# Reading a minibinder interface on a helix-turn-helix protein, one edit at a time

The target is a helix-turn-helix domain-containing protein from Nocardiopsaceae, and the sequence used may be just one domain of it. Helix-turn-helix domains are best known for binding DNA.

Target: MTCAPLTRQELEKLPPVLDPPTAGRLLGIGRTTTYSLLAAGAFPAPAFRAGKRWRIPTAGVCHLLGIAYPPPPARETSESHEEEADDTHQ

The binder is an 89-residue helical minibinder.

Starting design: MSRKEAKKVIEDALEMLKKADGDNEAVLDDGMGMLIDAAEQVDDEELADGVYDIIDAAAKEMAENPGESKSKIMKKAVKKAIDFIDSLD

Modelled complex:
Amino acid sequence: MTCAPLTRQELEKLPPVLDPPTAGRLLGIGRTTTYSLLAAGAFPAPAFRAGKRWRIPTAGVCHLLGIAYPPPPARETSESHEEEADDTHQ
Amino acid sequence: MSRKEAKKVIEDALEMLKKADGDNEAVLDDGMGMLIDAAEQVDDEELADGVYDIIDAAAKEMAENPGESKSKIMKKAVKKAIDFIDSLD
């Protein structure tokens, strides 16, 4: 399935700031739609311009997806923690 | 990368985008992505900035006119990009 959750290793490899194609891909949004939302100020995660290029903080995209970022240390976050997914912001 | 090499990268992407016809969102998305990728590849700041301006204007027009054909908006953007590239020395 296309919606497999990001692994810890994949999260650790993400740069701290994304370009629109990458951010859109993580959200399942095509590039045309991504740029349209950015231009309208309607992109669902924080974004800003650096010159003429859009910059999208990775933490904002992960927050929108309900994913902890930075990922917690592997030793302290055992797989048994998945039932308590209500720890999203508290 | 020379100016001529940078222009060719953008022109190849524009040719692919010209083949995008009708209301097929996936084809338009592929074409938009190719143009964006081409603009990211070139190290000619003047060329890249002009292409980004055209992309941004097209994206804004799509956002402001949700009932309008995206294909029509993209065709106008392609024409503007071709004219821009031809105007650069």

Two of the binder's helices do the work. Helix 2 runs along the target's Gly30, Arg31, Thr32 and Tyr35. Its Asp29 hydrogen-bonds around Arg31 and Thr32, Met32 packs on Thr32, Ile36 packs on Tyr35, and Asp37 and Glu40 form salt bridges with Arg31 and Arg53. Helix 3 covers the stretch from Arg49 to Arg53: Asp49 and Asp53 sit on Lys52, Tyr52 lies on Arg53, and Asp56 pairs with Arg49. Further along, Ala59 packs on Tyr35, Met62 on Thr32 and Ala63 on Ala40. So an acidic binder meets a basic patch, with a greasy strip around Tyr35.

No lab measurements stand behind any of this; the structures and the binding outcomes alike are computed predictions. Each variant below is built on the best design so far, and its edits and old contacts come first, so you can guess before reading on.

## Helix 2 along Arg31, Thr32 and Tyr35

The first variant carries Leu28Gly and Ile36Leu, both on helix 2. Leu28 sits at the edge of the interface, just reaching the target's Thr32, while Ile36 packs on Tyr35. The predicted binding call for Leu28Gly with Ile36Leu is a loss, so neither edit is kept. The model doesn't settle on a placement for this variant, so there are no new contacts to read. Glycine strips away a hydrophobic side chain and tends to loosen a helix, which may contribute, but the pair can't be separated.

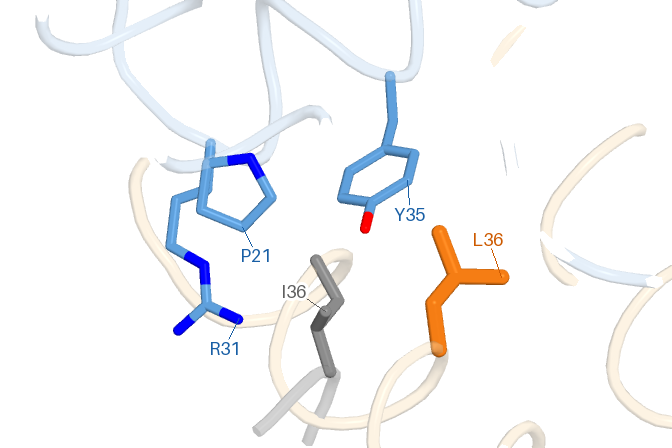
Close-up of Ile36Leu with the target's Pro21, Arg31 and Tyr35; the old side chain is gray, the new one orange and the target's residues blue. These views use one predicted model apiece and draw its polar contacts as dashes; the description keeps to bonds found in a majority of the models.

Next is Asp29Asn, alone. Asp29 packs on the target's Gly30 and Arg31, and its side chain hydrogen-bonds to Thr32 and to the backbone of Arg31 and Thr32. For the Asp29Asn variant, the interface is predicted to bind better, and Asn29 is carried forward. Its side chain keeps those hydrogen bonds, and its own backbone adds one to Arg31. Nearby, Leu28's backbone now hydrogen-bonds to Thr32, and Met32 packs on Arg31 and Tyr35. The likely reading is that this spot needs a small polar side chain more than it needs a negative charge.

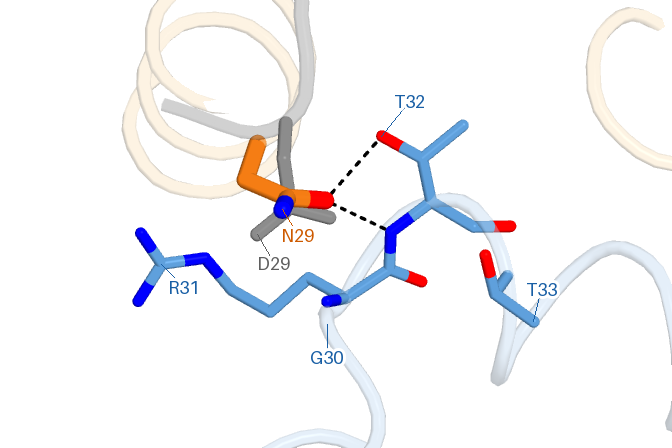
Close-up of Asp29Asn with the target's Gly30, Arg31, Thr32 and Thr33.

The next variant combines Ile36Phe, Glu40Trp and Asp53Tyr. In the best design so far, Ile36 packs on the target's Pro21 and Tyr35, Glu40 forms a salt bridge with Arg53, and Asp53, on helix 3, packs on Lys52 and pairs with its charge. Mutant against reference, the prediction reads far worse, and all three edits are dropped. No reliable placement comes out of the model. Two of the edits remove negative charges that face basic residues, which probably hurts, though the share of each edit is unknown.

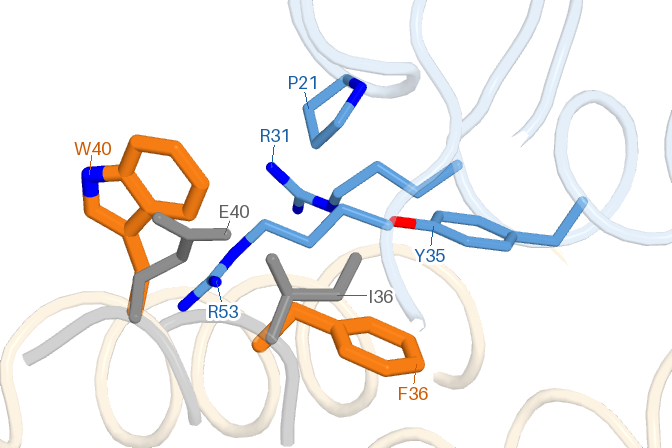
Close-up of Glu40Trp and Ile36Phe, with the variant laid onto the earlier design's pose, near the target's Pro21, Arg31, Tyr35 and Arg53.

## Helix 3 over Lys52 and Arg53

This variant brings Ala39Leu, Tyr52Ile and Lys70Gly. Ala39, on helix 2, only grazes the target's Arg53. Tyr52 lies across Lys52 and Arg53, and Lys70, on helix 4, has no steady contact with the target. The predicted binding call for the three together is a large loss, and the best design so far stands. Again the complex has no trustworthy pose. Isoleucine is greasy but lacks tyrosine's aromatic ring and hydroxyl, so it is probably a poorer partner for two basic side chains; Ala39Leu could matter as well.

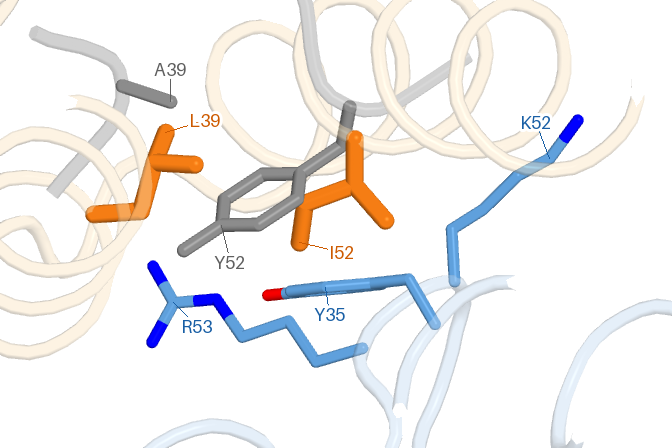
Close-up of Tyr52Ile and Ala39Leu with the target's Tyr35, Lys52 and Arg53.

One turn earlier on helix 3 comes a single edit, Asp49Ile. Asp49 packs on the target's Lys52. For the Asp49Ile variant, the interface is predicted to bind worse, and Asp49 stays. The binder takes up a different pose, in which Ile49 has no lasting contact with the target. An acid beside a lysine is a natural match, and isoleucine gives up that charge, which is the likely cause.

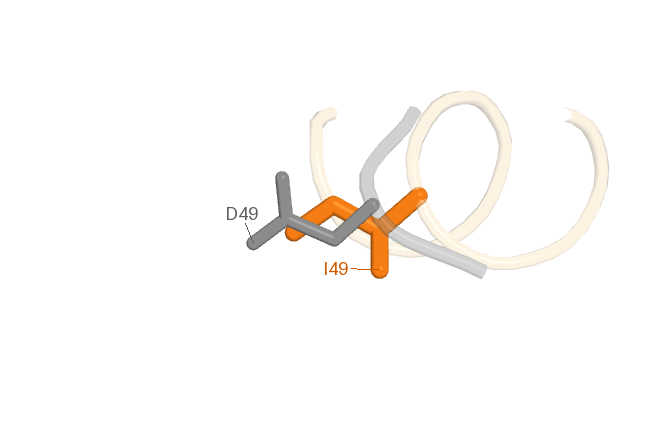
Close-up of Asp49Ile, with the old binder laid onto the new pose and no target residue close enough to be drawn.

## Between the two helices, from Thr32 to Arg49

Now Leu28Ala, Gly33Glu and Asp56Arg go in together. Leu28 hydrogen-bonds to the target's Thr32 through its backbone, Gly33 sits at the margin near Arg31, and Asp56, on helix 3, forms a salt bridge with Arg49. Set against the best design so far, this mutant is predicted to be far worse, and nothing is carried forward. The model can't place it with confidence. Asp56Arg turns an attraction into a possible repulsion, arginine facing arginine, and that is the plainest suspect among the three.

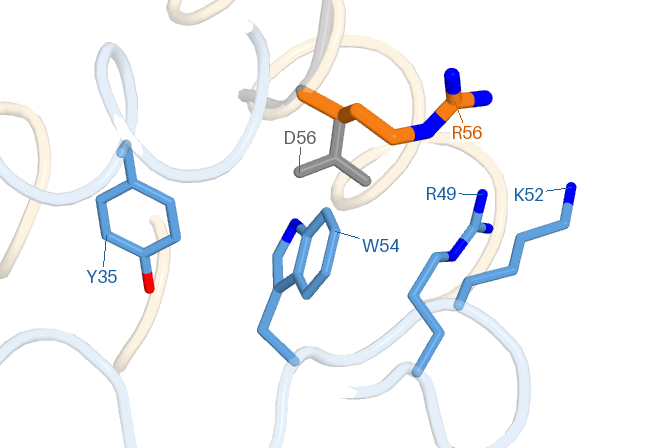
Close-up of Asp56Arg with the target's Tyr35, Arg49, Lys52 and Trp54.

The next variant holds Met32Gln, Ile36Ala and Asp49Phe. Met32 packs on the target's Arg31 and Tyr35, Ile36 on Pro21 and Tyr35, and Asp49 on Lys52. The predicted binding call for this trio is a large loss, so all three positions keep their residues. There is no dependable pose to compare. Glutamine is more polar than methionine and alanine is much smaller than isoleucine, so the greasy contact with Tyr35 probably shrinks, while Asp49Phe also removes a charge near Lys52.

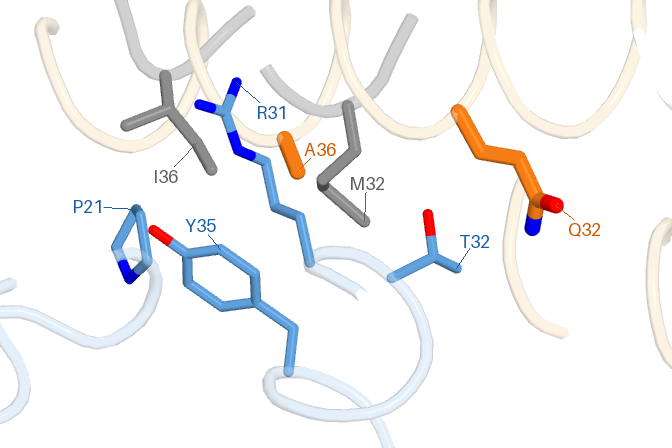
Close-up of Met32Gln and Ile36Ala with the target's Pro21, Arg31, Thr32 and Tyr35.

Asp30Glu, Asp56Tyr and Ala59Val follow. Asp30 makes a salt bridge with the target's Arg31, Asp56 makes one with Arg49, and Ala59 packs on Tyr35. For this variant, the interface is predicted to bind far worse, and the best design so far is unchanged. Once more the pose is too uncertain to interpret. All three new side chains are larger than the old ones, tyrosine by a wide margin, so crowding is a reasonable guess, but no single edit can be blamed.

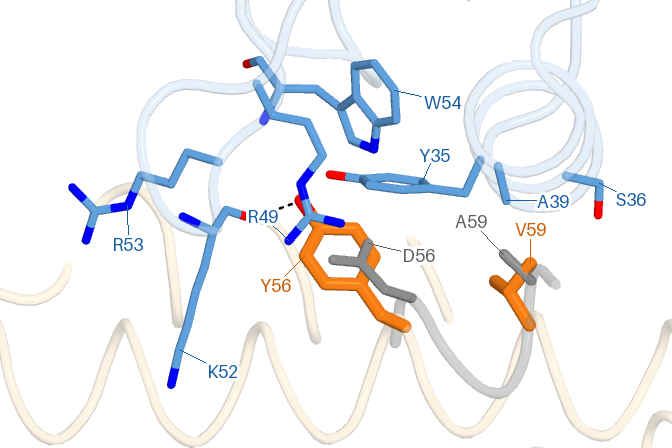
Close-up of Asp56Tyr and Ala59Val with the target's Tyr35, Ser36, Ala39, Arg49, Lys52, Arg53 and Trp54.

Then come Glu25Leu, Ile36Lys and Ile55Val. Glu25, near the start of helix 2, lightly brushes the target's Thr33. Ile36 packs on Pro21 and Tyr35, and Ile55, on helix 3, also packs on Tyr35. Mutant versus the best design so far: predicted far worse, with no edit kept. The model gives no firm placement. Ile36Lys puts a positive charge where a hydrophobic side chain was packing, which probably costs the most, though the other two edits aren't cleared.

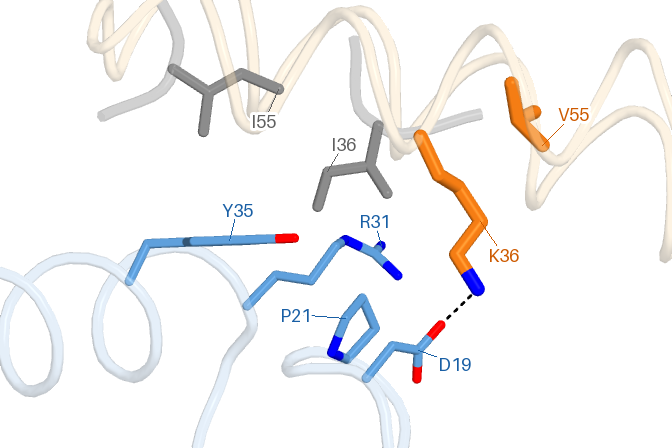
Close-up of Ile36Lys and Ile55Val with the target's Asp19, Pro21, Arg31 and Tyr35.

The next pair is Met32Ile and Asp56Asn. Met32 packs on the target's Arg31 and Tyr35, and Asp56 holds its salt bridge with Arg49. The predicted binding call for Met32Ile with Asp56Asn is a gain, and both edits are carried forward. Ile32 now packs on Thr32 as well as Arg31 and Tyr35. Asn56 gives up the salt bridge, and its side chain hydrogen-bonds to the backbone of Lys52 instead. Position 32 stays hydrophobic and position 56 stays polar, which may be why both swaps are tolerated; which one brings the gain is open.

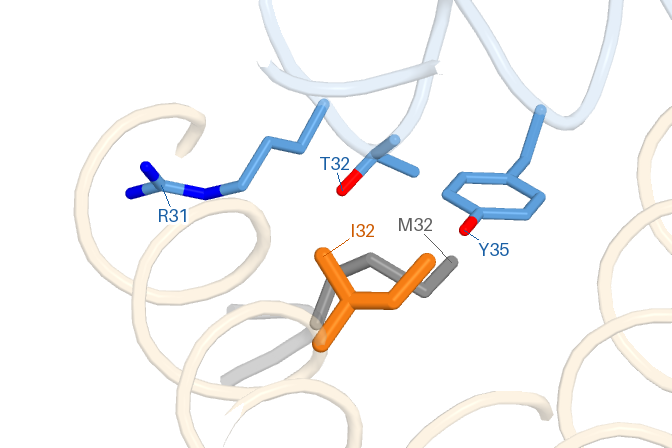
Close-up of Met32Ile with the target's Arg31, Thr32 and Tyr35.

## Tyr52 and the start of helix 2

Tyr52Phe is a single edit that removes one hydroxyl group. Tyr52 packs on the target's Lys52 and Arg53. For the Tyr52Phe variant, the interface is predicted to bind far worse, so Tyr52 stays. Phe52 still packs on Arg53 but no longer on Lys52. Around it, the backbone hydrogen bonds from Leu28 to Thr32 and from Asn29 to Arg31 disappear, as does Ile32's packing on Arg31. In exchange, Gly33's backbone hydrogen-bonds to Arg31, Asp37 pairs with Arg31, and Ala63 packs on Ala39. The lost polarity is a likely factor, but these mixed contacts don't fully explain so large a drop.

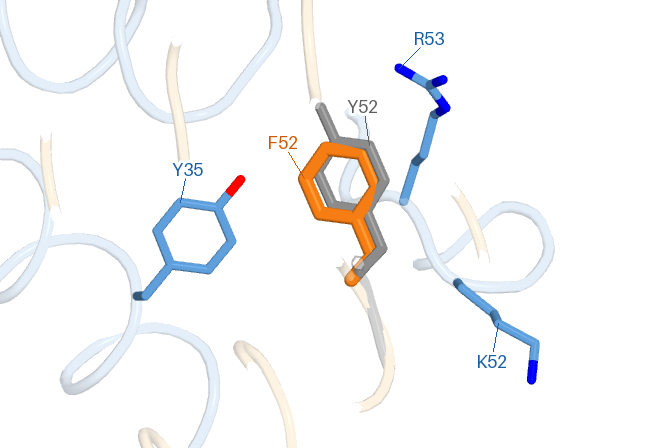
Close-up of Tyr52Phe with the target's Tyr35, Lys52 and Arg53.

Back on helix 2, a variant combines Glu25Leu, Asn29Asp and Gly31Val. Glu25 barely reaches the target's Thr33. Asn29 packs on Gly30 and hydrogen-bonds around Arg31 and Thr32, and Gly31 has no steady target contact. Mutant versus the best design so far: predicted better, and all three edits are carried forward. Leu25 packs on Thr32. Asp29 regains packing on Arg31, keeps its side chain's hydrogen bonds, and has backbone hydrogen bonds to both Arg31 and Thr32. Val31 still touches nothing lasting, and Leu28's backbone hydrogen bond is gone. The added hydrophobic contact from Leu25 may help, but the gain belongs to the trio.

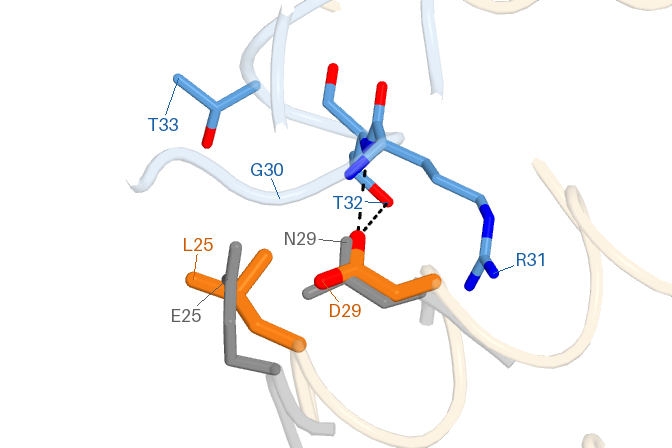
Close-up of Asn29Asp and Glu25Leu with the target's Gly30, Arg31, Thr32 and Thr33.

## Helix 3 and the chain ends

Ile55Tyr and Asn56Gly are neighbors on helix 3. Ile55 packs on the target's Tyr35, and Asn56's side chain hydrogen-bonds to the backbone of Lys52 and to Trp54. The predicted binding call for the pair is a large loss, and both old residues stay. The model finds no convincing pose. Glycine has no side chain with which to make Asn56's hydrogen bonds, a probable part of the cost, with Ile55Tyr's share unknown.

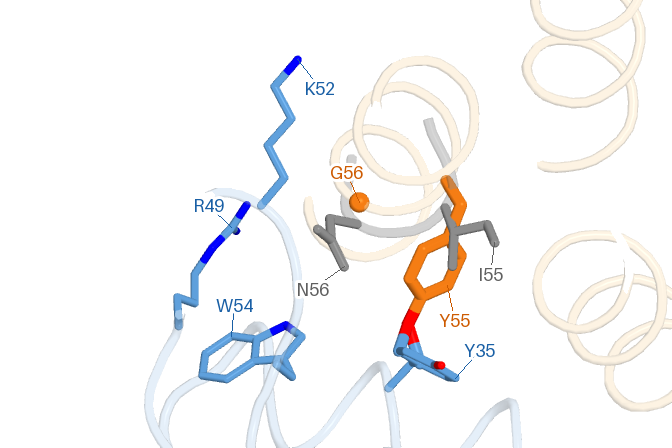
Close-up of Ile55Tyr and Asn56Gly with the target's Tyr35, Arg49, Lys52 and Trp54.

Met1Pro, Asp83Ala and Phe84Tyr sit at the two ends of the chain, and none of the old residues has a steady contact with the target. For this variant, the interface is predicted to bind about the same, and the edits are not carried forward. The new residues don't touch the target either, which fits the flat result.

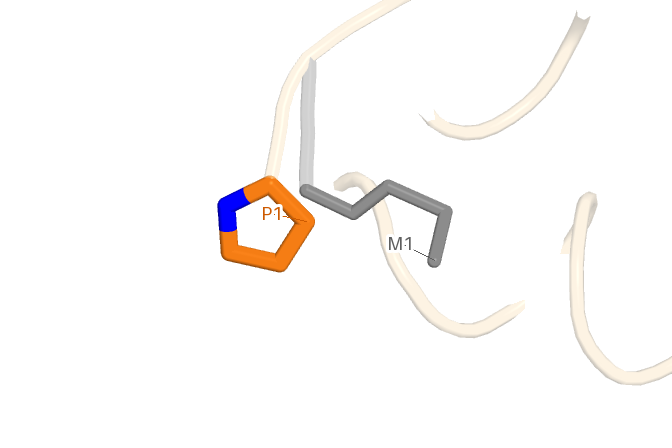
Close-up of Met1Pro, with no target residue close enough to be drawn.

Tyr52Lys and Ala59Glu return to helix 3. Tyr52 packs on the target's Lys52 and Arg53, and Ala59 packs on Tyr35. Mutant versus the best design so far: predicted far worse, and neither edit is kept. No stable placement emerges. Tyr52Lys sets a positive charge beside two others, a likely source of repulsion, while Ala59Glu puts a larger, charged group where a small one packed.

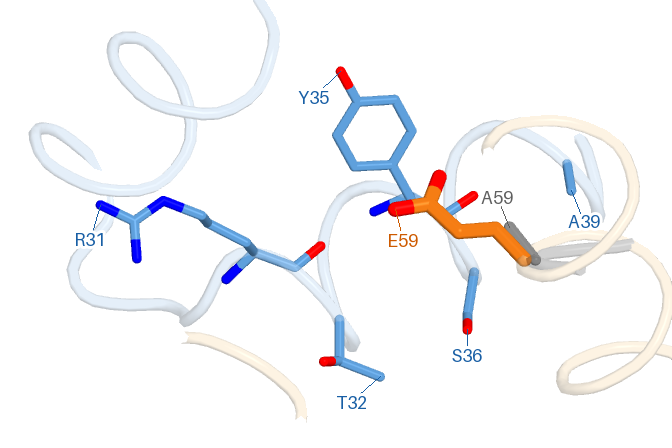
Close-up of Ala59Glu, with the variant laid onto the earlier design's pose, near the target's Arg31, Thr32, Tyr35, Ser36 and Ala39.

Tyr52Glu tests the opposite charge at the same place, by itself. The old Tyr52 contacts are those with Lys52 and Arg53. The predicted binding call for Tyr52Glu is a large loss, and Tyr52 remains. Glu52 packs on Tyr35 and Arg53 and hydrogen-bonds to Tyr35, and Leu28 packs on Thr32. However, Glu40 loses its salt bridge with Arg53 and ends up near the like-charged Asp19, and Met62 lets go of Thr32. A negative charge apparently doesn't replace the aromatic ring here.

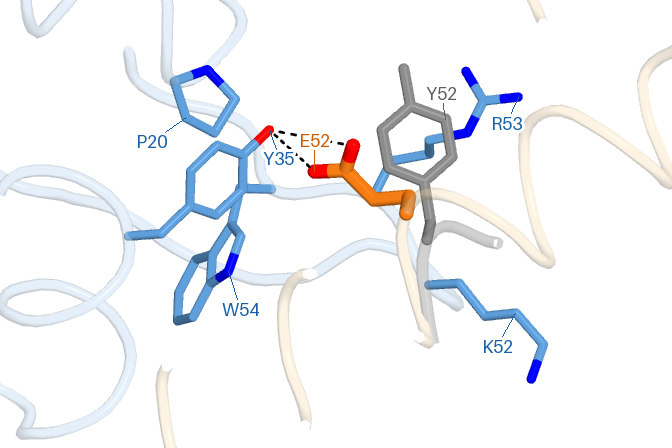
Close-up of Tyr52Glu with the target's Pro20, Tyr35, Lys52, Arg53 and Trp54.

## The whole interface

The overall best is the variant that brought in Leu25, Asp29 and Val31. Compared with the starting design, it carries Glu25Leu, Gly31Val, Met32Ile and Asp56Asn, with position 29 back to aspartate. It is predicted to bind far better than the start.

Final design: MSRKEAKKVIEDALEMLKKADGDNLAVLDDVIGMLIDAAEQVDDEELADGVYDIINAAAKEMAENPGESKSKIMKKAVKKAIDFIDSLD

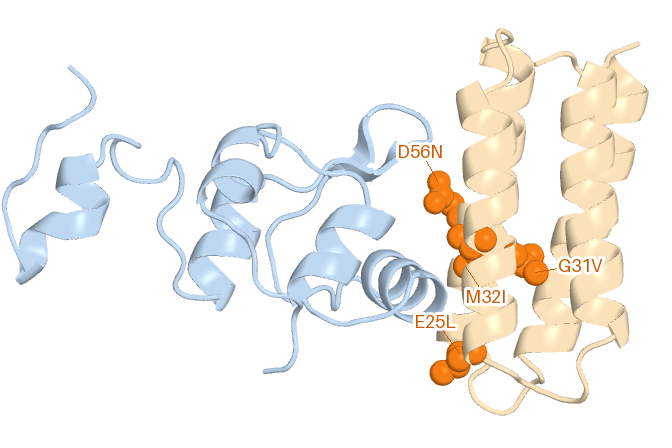
The whole final complex, with the target pale blue, the binder pale orange, and the side chains that differ from the start shown as orange spheres.

## What this target wants from a binder

The predictions favor a hydrophobic strip against the target's Tyr35, flanked by polar and acidic groups. On helix 2, position 29 suits a small side chain that can hydrogen-bond near Arg31 and Thr32; both Asp and Asn serve. Position 32 suits Ile or Met, and position 36 suits Ile, since Leu, Phe, Ala and Lys there all appear in losing variants, though never alone. Leu25 features in one losing group and one winning group, so its value is only suggested.

On helix 3, Tyr52 is the clearest requirement. Phe and Glu each fail alone in the predictions, and Ile and Lys fail in company. Asp49 is favored near Lys52, as Asp49Ile alone is predicted to be worse. Asp53 and Glu40 look valuable for pairing with Lys52 and Arg53, on thinner evidence. Position 56 does well with Asn, while Arg, Tyr and Gly occur only in losing groups. Ile55 and the small Ala59 are best left alone, with the same caution about combined edits.

What to avoid, then, is positive charge facing Arg49, Lys52 or Arg53, loss of the acids that meet them, and polar or undersized residues where the binder packs on Tyr35. Edits at the chain ends, far from the target, are predicted to change little.